The target is an XRE family transcriptional regulator from Alphaproteobacteria.

Target sequence: MLIPSRKCWRIMDKAITDLRAYDRAKVALETGDDELLPAEYVGRIIAGENPLRVWRDVRGMTQMALADASGVNRVQIANIESGIKAGSVATVKKLAEALNITVDELI

Starting binder: QLDYRTLAVRVIRRGEGPDGAVVAIADADGDIILAFPARESNIRRAERELRRRGYPDDQVDAVIEYVRRRFDLRQ

The predicted pose of the binder on its target:
């Protein structure tokens, strides 16, 4: 039986947590690109805002900065964010890579 | 300080071995307060627990709906 670290024992007393899921989540967050998404941004996505705009705001990027980083034309980024266009798989992949997230975050 | 941003969430799909996808929910300090395999029964229990702890309903609703939308993307 694994005993949680001293720092985690208070959280475990008050949480419904699967210990293996906890360890996987902890490792994923500590190793780099996985990150928690604050509820305020989650709320924007749930309310219907395009995830591309939300994640761009999480990264603090303008549409032009994202265009430069991804190689996707700024006008196309604007059209995707406004819902005029869905974007091809290849385009969405370039955007996700520039934002350092997975493609499924943008769909 | 009134902090309506006390919850954060991540659906972790990396290493989709025998355990499948994992949901992590954290508080304002970034400490994981709930972690579980992404199954509907766990999501329901997590929702009840977050409400029982007094987290704002707006935050709980948003986080839980986000997890549900991401739960079956593979299907």
């Amino acid at each position: 039986m694994l005993i949680p670290s001293r720092k985690c024992w208070r959280i475990m007393d008050k949480a419904i947590t699967d210990l293996r899921a906890y360890d996987r989540a902890k490792v994923a967050l500590e190793t780099g690109d996985d990150e928690l998404l604050p509820a305020e941004y989650v709320g924007r996505i749930i309310a219907g805002e395009n995830p591309l705009r939300v994640w761009r705001d999480v990264r603090g990027m303008t549409q032009m900065a994202l265009a430069d980083a991804s190689g996707v034309n700024r006008v196309q980024i604007a059209n995707i964010e406004s819902g005029i266009k869905a974007g091809s798989v290849a385009t969405v992949k370039k955007l996700a890579e520039a934002l350092n997230i997975t493609v499924d975050e943008l769909i | 300080q009134l902090d309506y941003r006390t919850l954060a969430v991540r659906v972790i799909r990396r290493g989709e071995g025998p355990d499948g996808a994992v949901v992590a929910i954290a508080d304002a300090d970034g400490d994981i307060i709930l972690a579980f395999p992404a199954r509907e029964s766990n999501i329901r229990r997590a929702e009840r627990e977050l409400r029982r702890r007094g987290y704002p309903d707006d935050q709980v609703d948003a986080v839980i709906e986000y997890v549900r939308r991401r739960f079956d993307l593979r299907q």

Nothing here is measured: all structures and effects on binding are computed predictions.

## Variant 1: L7F and A35N

This variant carries L7F and A35N, and is predicted to bind far worse than its parent, the starting design. In the parent, strand residues L7 and A35 form backbone hydrogen bonds with target A39 and D18, respectively. The methyl of A35 lies against target A21 and Y22, where a larger, polar asparagine may not fit. The variant cannot be placed reliably on the target, so either replacement could be responsible.

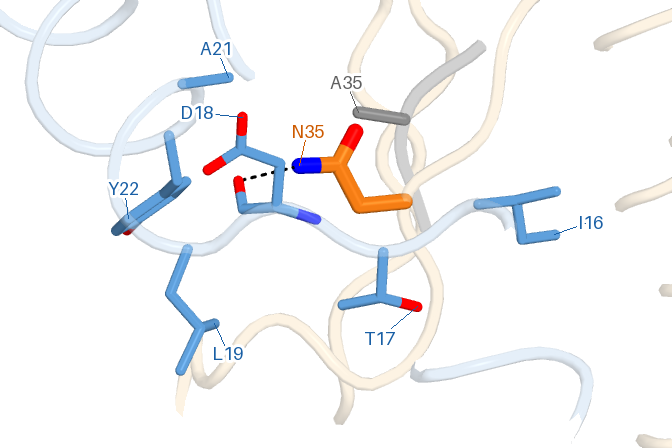
A35N near target D18, A21 and Y22, with the old side chain gray, the new one orange and target residues blue. Here and below, any dashes link polar atoms that lie close in one sampled model; the text counts only contacts that most of the models share.

## Variant 2: A8P and D19Y

A8P and D19Y are expected to leave the binder binding less tightly. P8 extends alanine's contact with target L36 to E35 and L37, and Y19 hydrogen-bonds to target R20, which D19 only grazes. However, the binder shifts, and its first strand loses its backbone bonds to target L37 and A39. Proline plausibly distorts that strand.

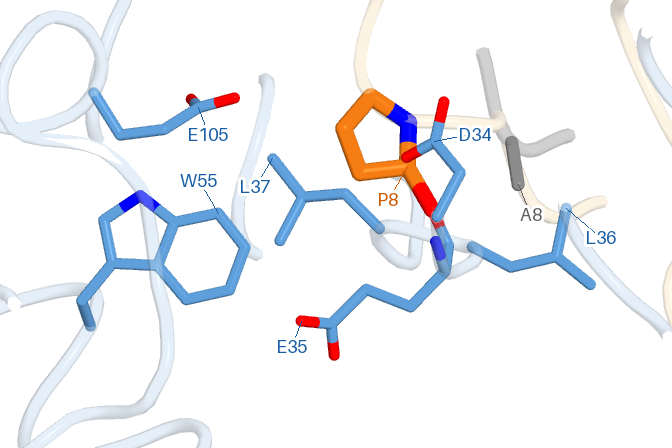
A8P near target E35, L36 and L37, with the old binder laid onto the new pose.

## Variant 3: A24E and E65V

With A24E and E65V, the binder's predicted hold loosens sharply, and no dependable complex emerges. In the parent, A24 on the second strand sits near target A25 and L36, while E65 on the second helix leans on target I46. Burying a glutamate among nonpolar groups is a likely cost, though it is not tested alone.

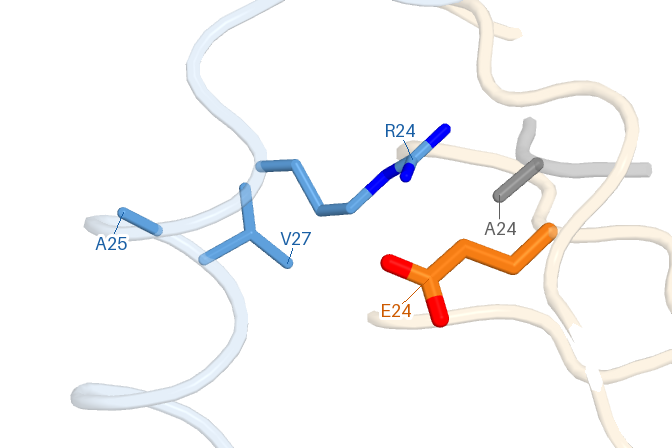
A24E near target R24, A25 and V27.

## Variant 4: V63I and R70K

The binder carrying V63I and R70K outperforms the parent in predicted binding. Both sit on the second helix. The longer isoleucine settles against target A39, which valine scarcely reaches. R70 forms salt bridges with target D104 and E105; lysine keeps the latter and hydrogen-bonds to the backbone of target D104. Either replacement may outweigh the accompanying loss of contacts with target I16 and D18. This variant becomes the parent.

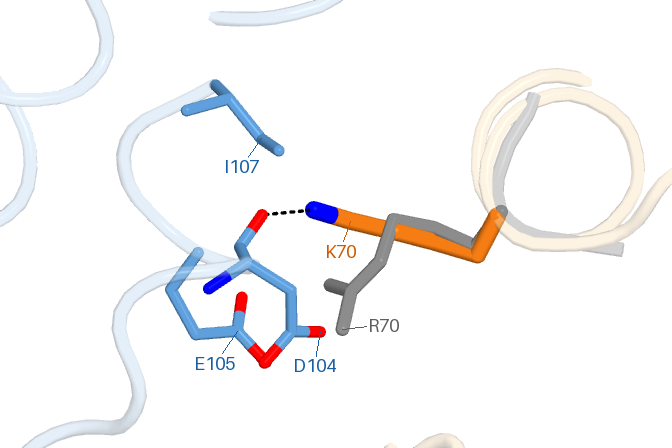
R70K near target D104, E105 and I107.

## Variant 5: V22A, P37F and R53H

V22A, P37F and R53H are predicted to leave binding about as tight as before. On the second strand, A22 keeps valine's contact with target A21 but loses target R24. On the third, F37 covers target D18, R20, A21 and R24, well beyond proline's reach. H53 adds contact with target M12. Gains and losses may cancel, and the parent stays.

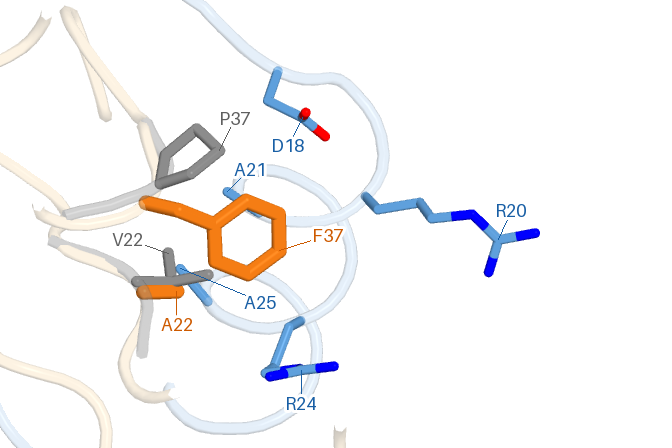
P37F and V22A near target D18, R20, A21 and R24.

## Variant 6: A24E, E49D and K70G

With A24E, E49D and K70G, the modelled hold weakens greatly, leaving no trustworthy bound arrangement. E49 has no steady target contact in the parent, so suspicion falls on the others. Glutamate again brings charge near target A25, while glycine removes the side chain that pairs with target E105 and may destabilize the helix.

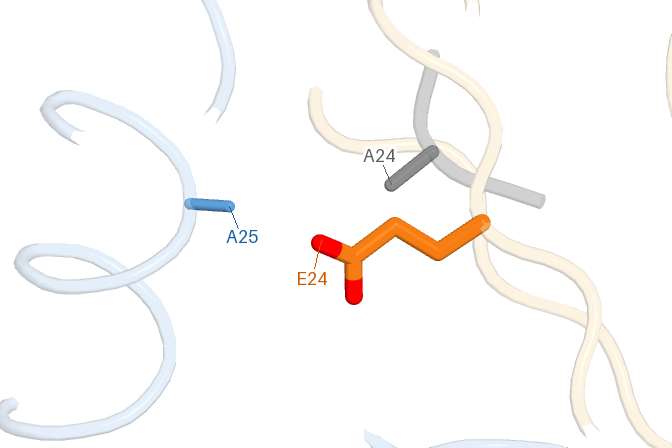
A24E beside target A25.

## Variant 7: A35G and K70R

This variant, carrying A35G and K70R, is predicted to bind worse than the parent. Without its methyl, position 35 only brushes target A21 and Y22, which suggests that even this small nonpolar contact matters. Arginine keeps the salt bridge to target E105 but lacks lysine's bond to the backbone of target D104, so both replacements may contribute.

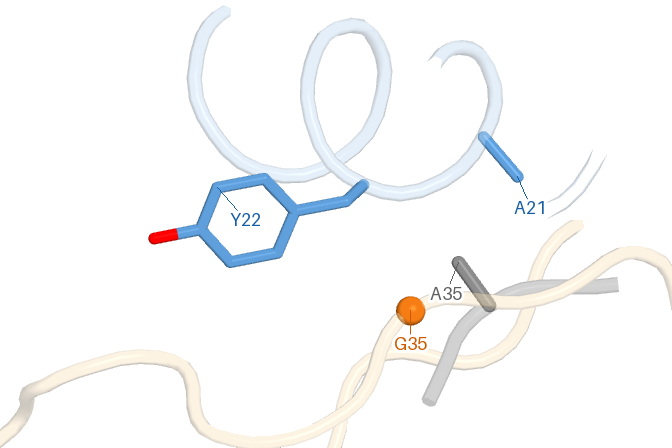
A35G beside target A21 and Y22.

## Variant 8: V9I and E49R

V9I and E49R are expected to leave affinity roughly unchanged. Like valine, I9 bonds to target L37 through its backbone, and both β-branched residues suit a strand. R49, on the first helix, makes only glancing contact with target K14. Neither replacement is kept.

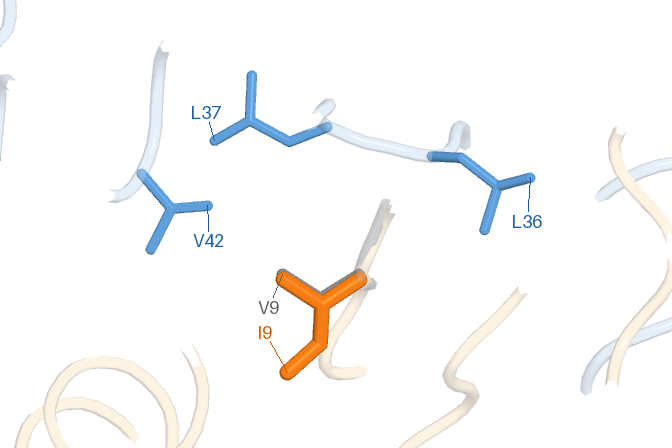
V9I near target L36, L37 and V42.

## Variant 9: I12Y, A62G and I63Y

With I12Y, A62G and I63Y, the computed hold becomes much looser. Y12 keeps isoleucine's contacts with target A25, A28 and D34 and adds target L29, while Y63 still meets target A39. G62 largely gives up alanine's contact with target V42, and binder Q59 leaves target A39. With other contacts gained, these losses hardly explain so large a drop; helix destabilization by glycine or crowding by tyrosine is possible.

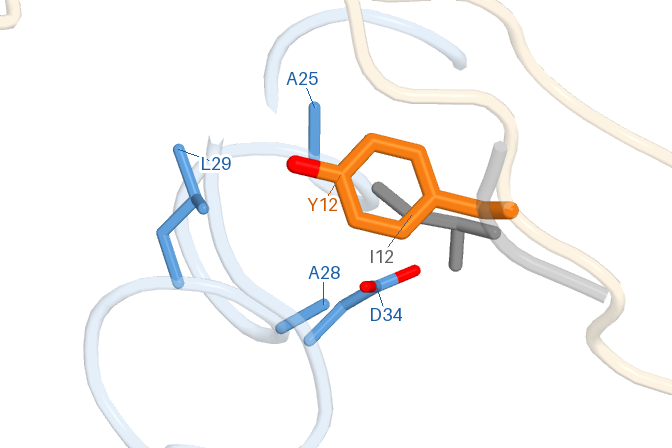
I12Y near target A25, A28, L29 and D34.

## Variant 10: G20N and D27T

The binder carrying G20N and D27T is predicted to bind better than the parent. Loop residue N20 retains glycine's backbone hydrogen bond to target R24, and position 27 has no steady target contact before or after. Binder R14 now rests against target R24, so the benefit may be indirect, through the loop's shape. This variant becomes the parent.

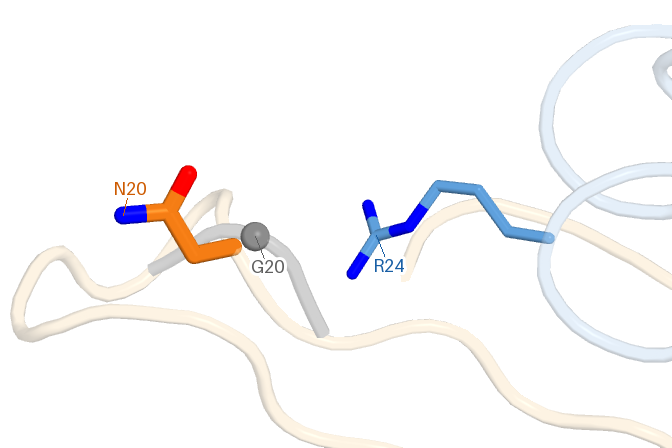
G20N beside target R24.

## Variant 11: L7N, R69D and K70Y

L7N, R69D and K70Y are predicted to leave binding far weaker, with no convincing placement on the target. In the parent, L7 pairs with the backbone of target A39, R69 lies against target I46 and bonds to its backbone, and K70 now only skims target D104 and I107. Asparagine may weaken the strand, and the helix loses positive charge near an acidic patch.

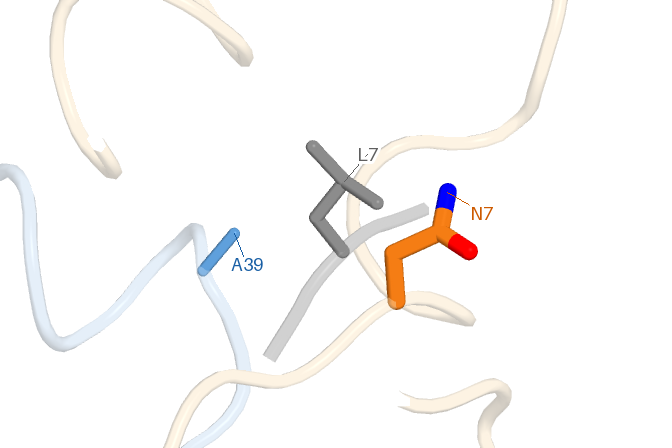
L7N beside target A39.

## Variant 12: R14K and I32V

With R14K and I32V, the predicted hold loosens greatly, although both replacements are conservative. Loop residue I32 spans target Y22, A25, K26 and L29 along a helix face; the shorter valine loses target A25 and L29. K14 lacks arginine's salt bridge to target D34 and most of its contact with target R24, which also loses its bond to binder N20. Either set of losses could matter.

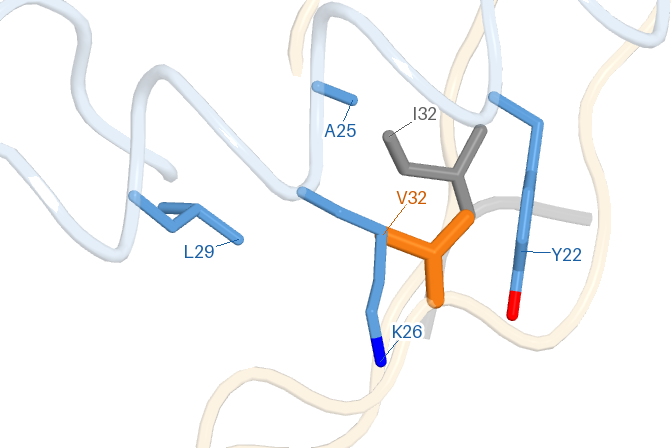
I32V against target Y22, A25, K26 and L29.

## Variant 13: R10Y, R14K and A35L

This variant carries R10Y, R14K and A35L, and falls far below the parent in predicted binding. Its complex is too uncertain to read, but the parent offers clues. Tyrosine cannot reproduce the salt bridges from R10 to target D34 and E105, K14 may again miss target D34, and leucine may crowd target A21 and Y22.

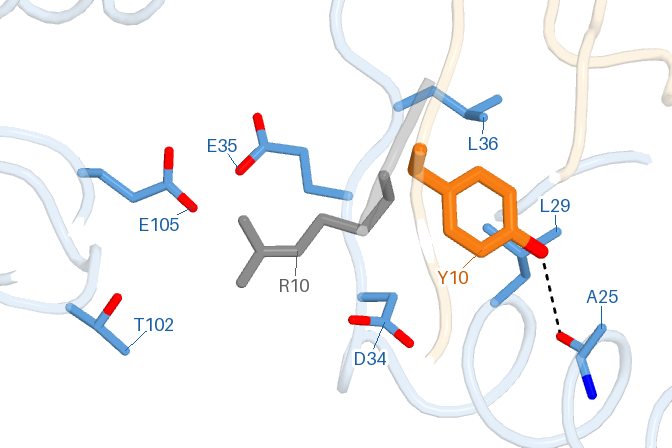
R10Y near target D34, E35, L36 and E105.

## Variant 14: N20G and R69I

N20G and R69I are expected to leave the binder less tightly bound. I69 cannot form arginine's hydrogen bond to the backbone of target I46 and hardly reaches that residue. G20 still bonds to target R24, but binder R14 no longer rests there. Since T27 remains, this hints that N20 supports that contact.

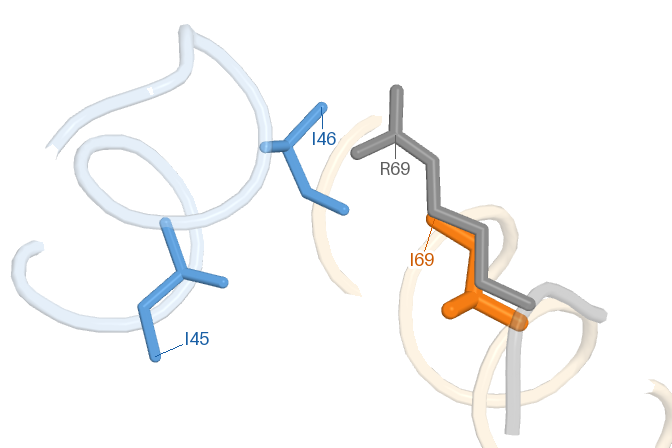
R69I near target I45 and I46.

## Variant 15: I33L, E65A and R74M

With I33L, E65A and R74M, the modelled hold tightens. A65 keeps glutamate's contact with target I46, plausibly helping because alanine favors helices and puts no charge beside that nonpolar residue. On the third strand, L33 comes just within reach of target T17, to which binder A35 gains a backbone hydrogen bond. Position 74 stays off the interface, and binder R69 no longer lies against target I46. No replacement is isolated, and all three pass into the new parent.

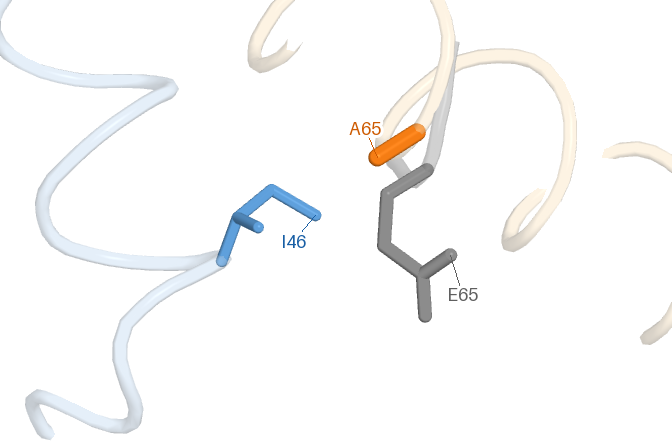
E65A beside target I46.

## Variant 16: R14S and A24P

The binder carrying R14S and A24P underperforms the parent in predicted binding. S14 trades arginine's packing against target R24 for a hydrogen bond, and P24 meets target A25 more fully than alanine does. The contacts do not clearly explain the decline, though proline may strain the second strand.

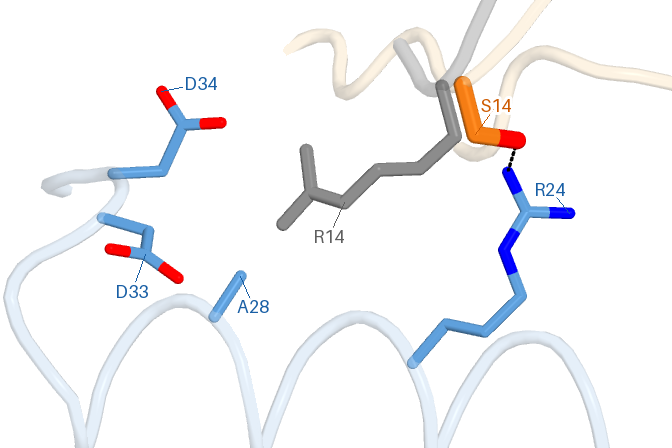
R14S near target R24, A28, D33 and D34.

## The resulting design

Variant 15 is the best overall and is predicted to bind far better than the start. It carries G20N, D27T, I33L, V63I, E65A, R70K and R74M.

Final binder: QLDYRTLAVRVIRRGEGPDNAVVAIATADGDILLAFPARESNIRRAERELRRRGYPDDQVDAIIAYVRRKFDLMQ

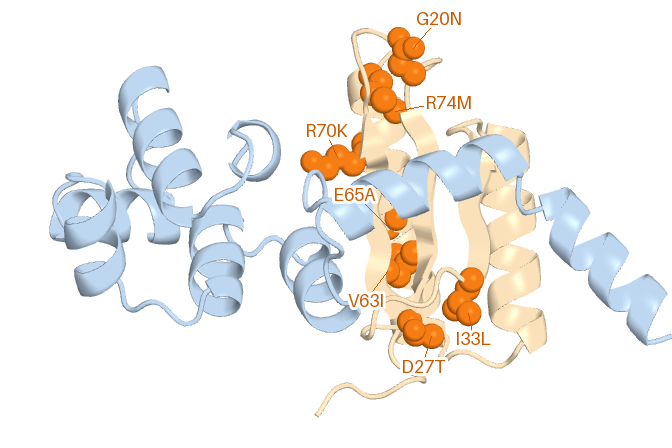
The final complex, with the target pale blue, the binder pale orange and side chains that differ from the start as orange spheres.

## What this target wants

The predictions favor strand-forming residues at binder positions 7 to 9, pairing with the backbone of target L37 and A39. They favor positive side chains at 10 and 70, facing target D34, D104 and E105, and R14 with N20 beside target R24.

Nonpolar contacts appear sensitive to size. Isoleucine at binder position 32 and alanine at 35 suit the target helix face from A21 to L29. Binder A62, I63, A65 and Y66 cover target A39, V42 and I46, with the tyrosine also hydrogen-bonding to target E105.

The predictions disfavor proline at binder positions 8 and 24, glutamate at 24, glycine or larger side chains in place of A35, and removal of positive charge at 10, 69 or 70. Because every variant combines replacements, each of these preferences remains an inference.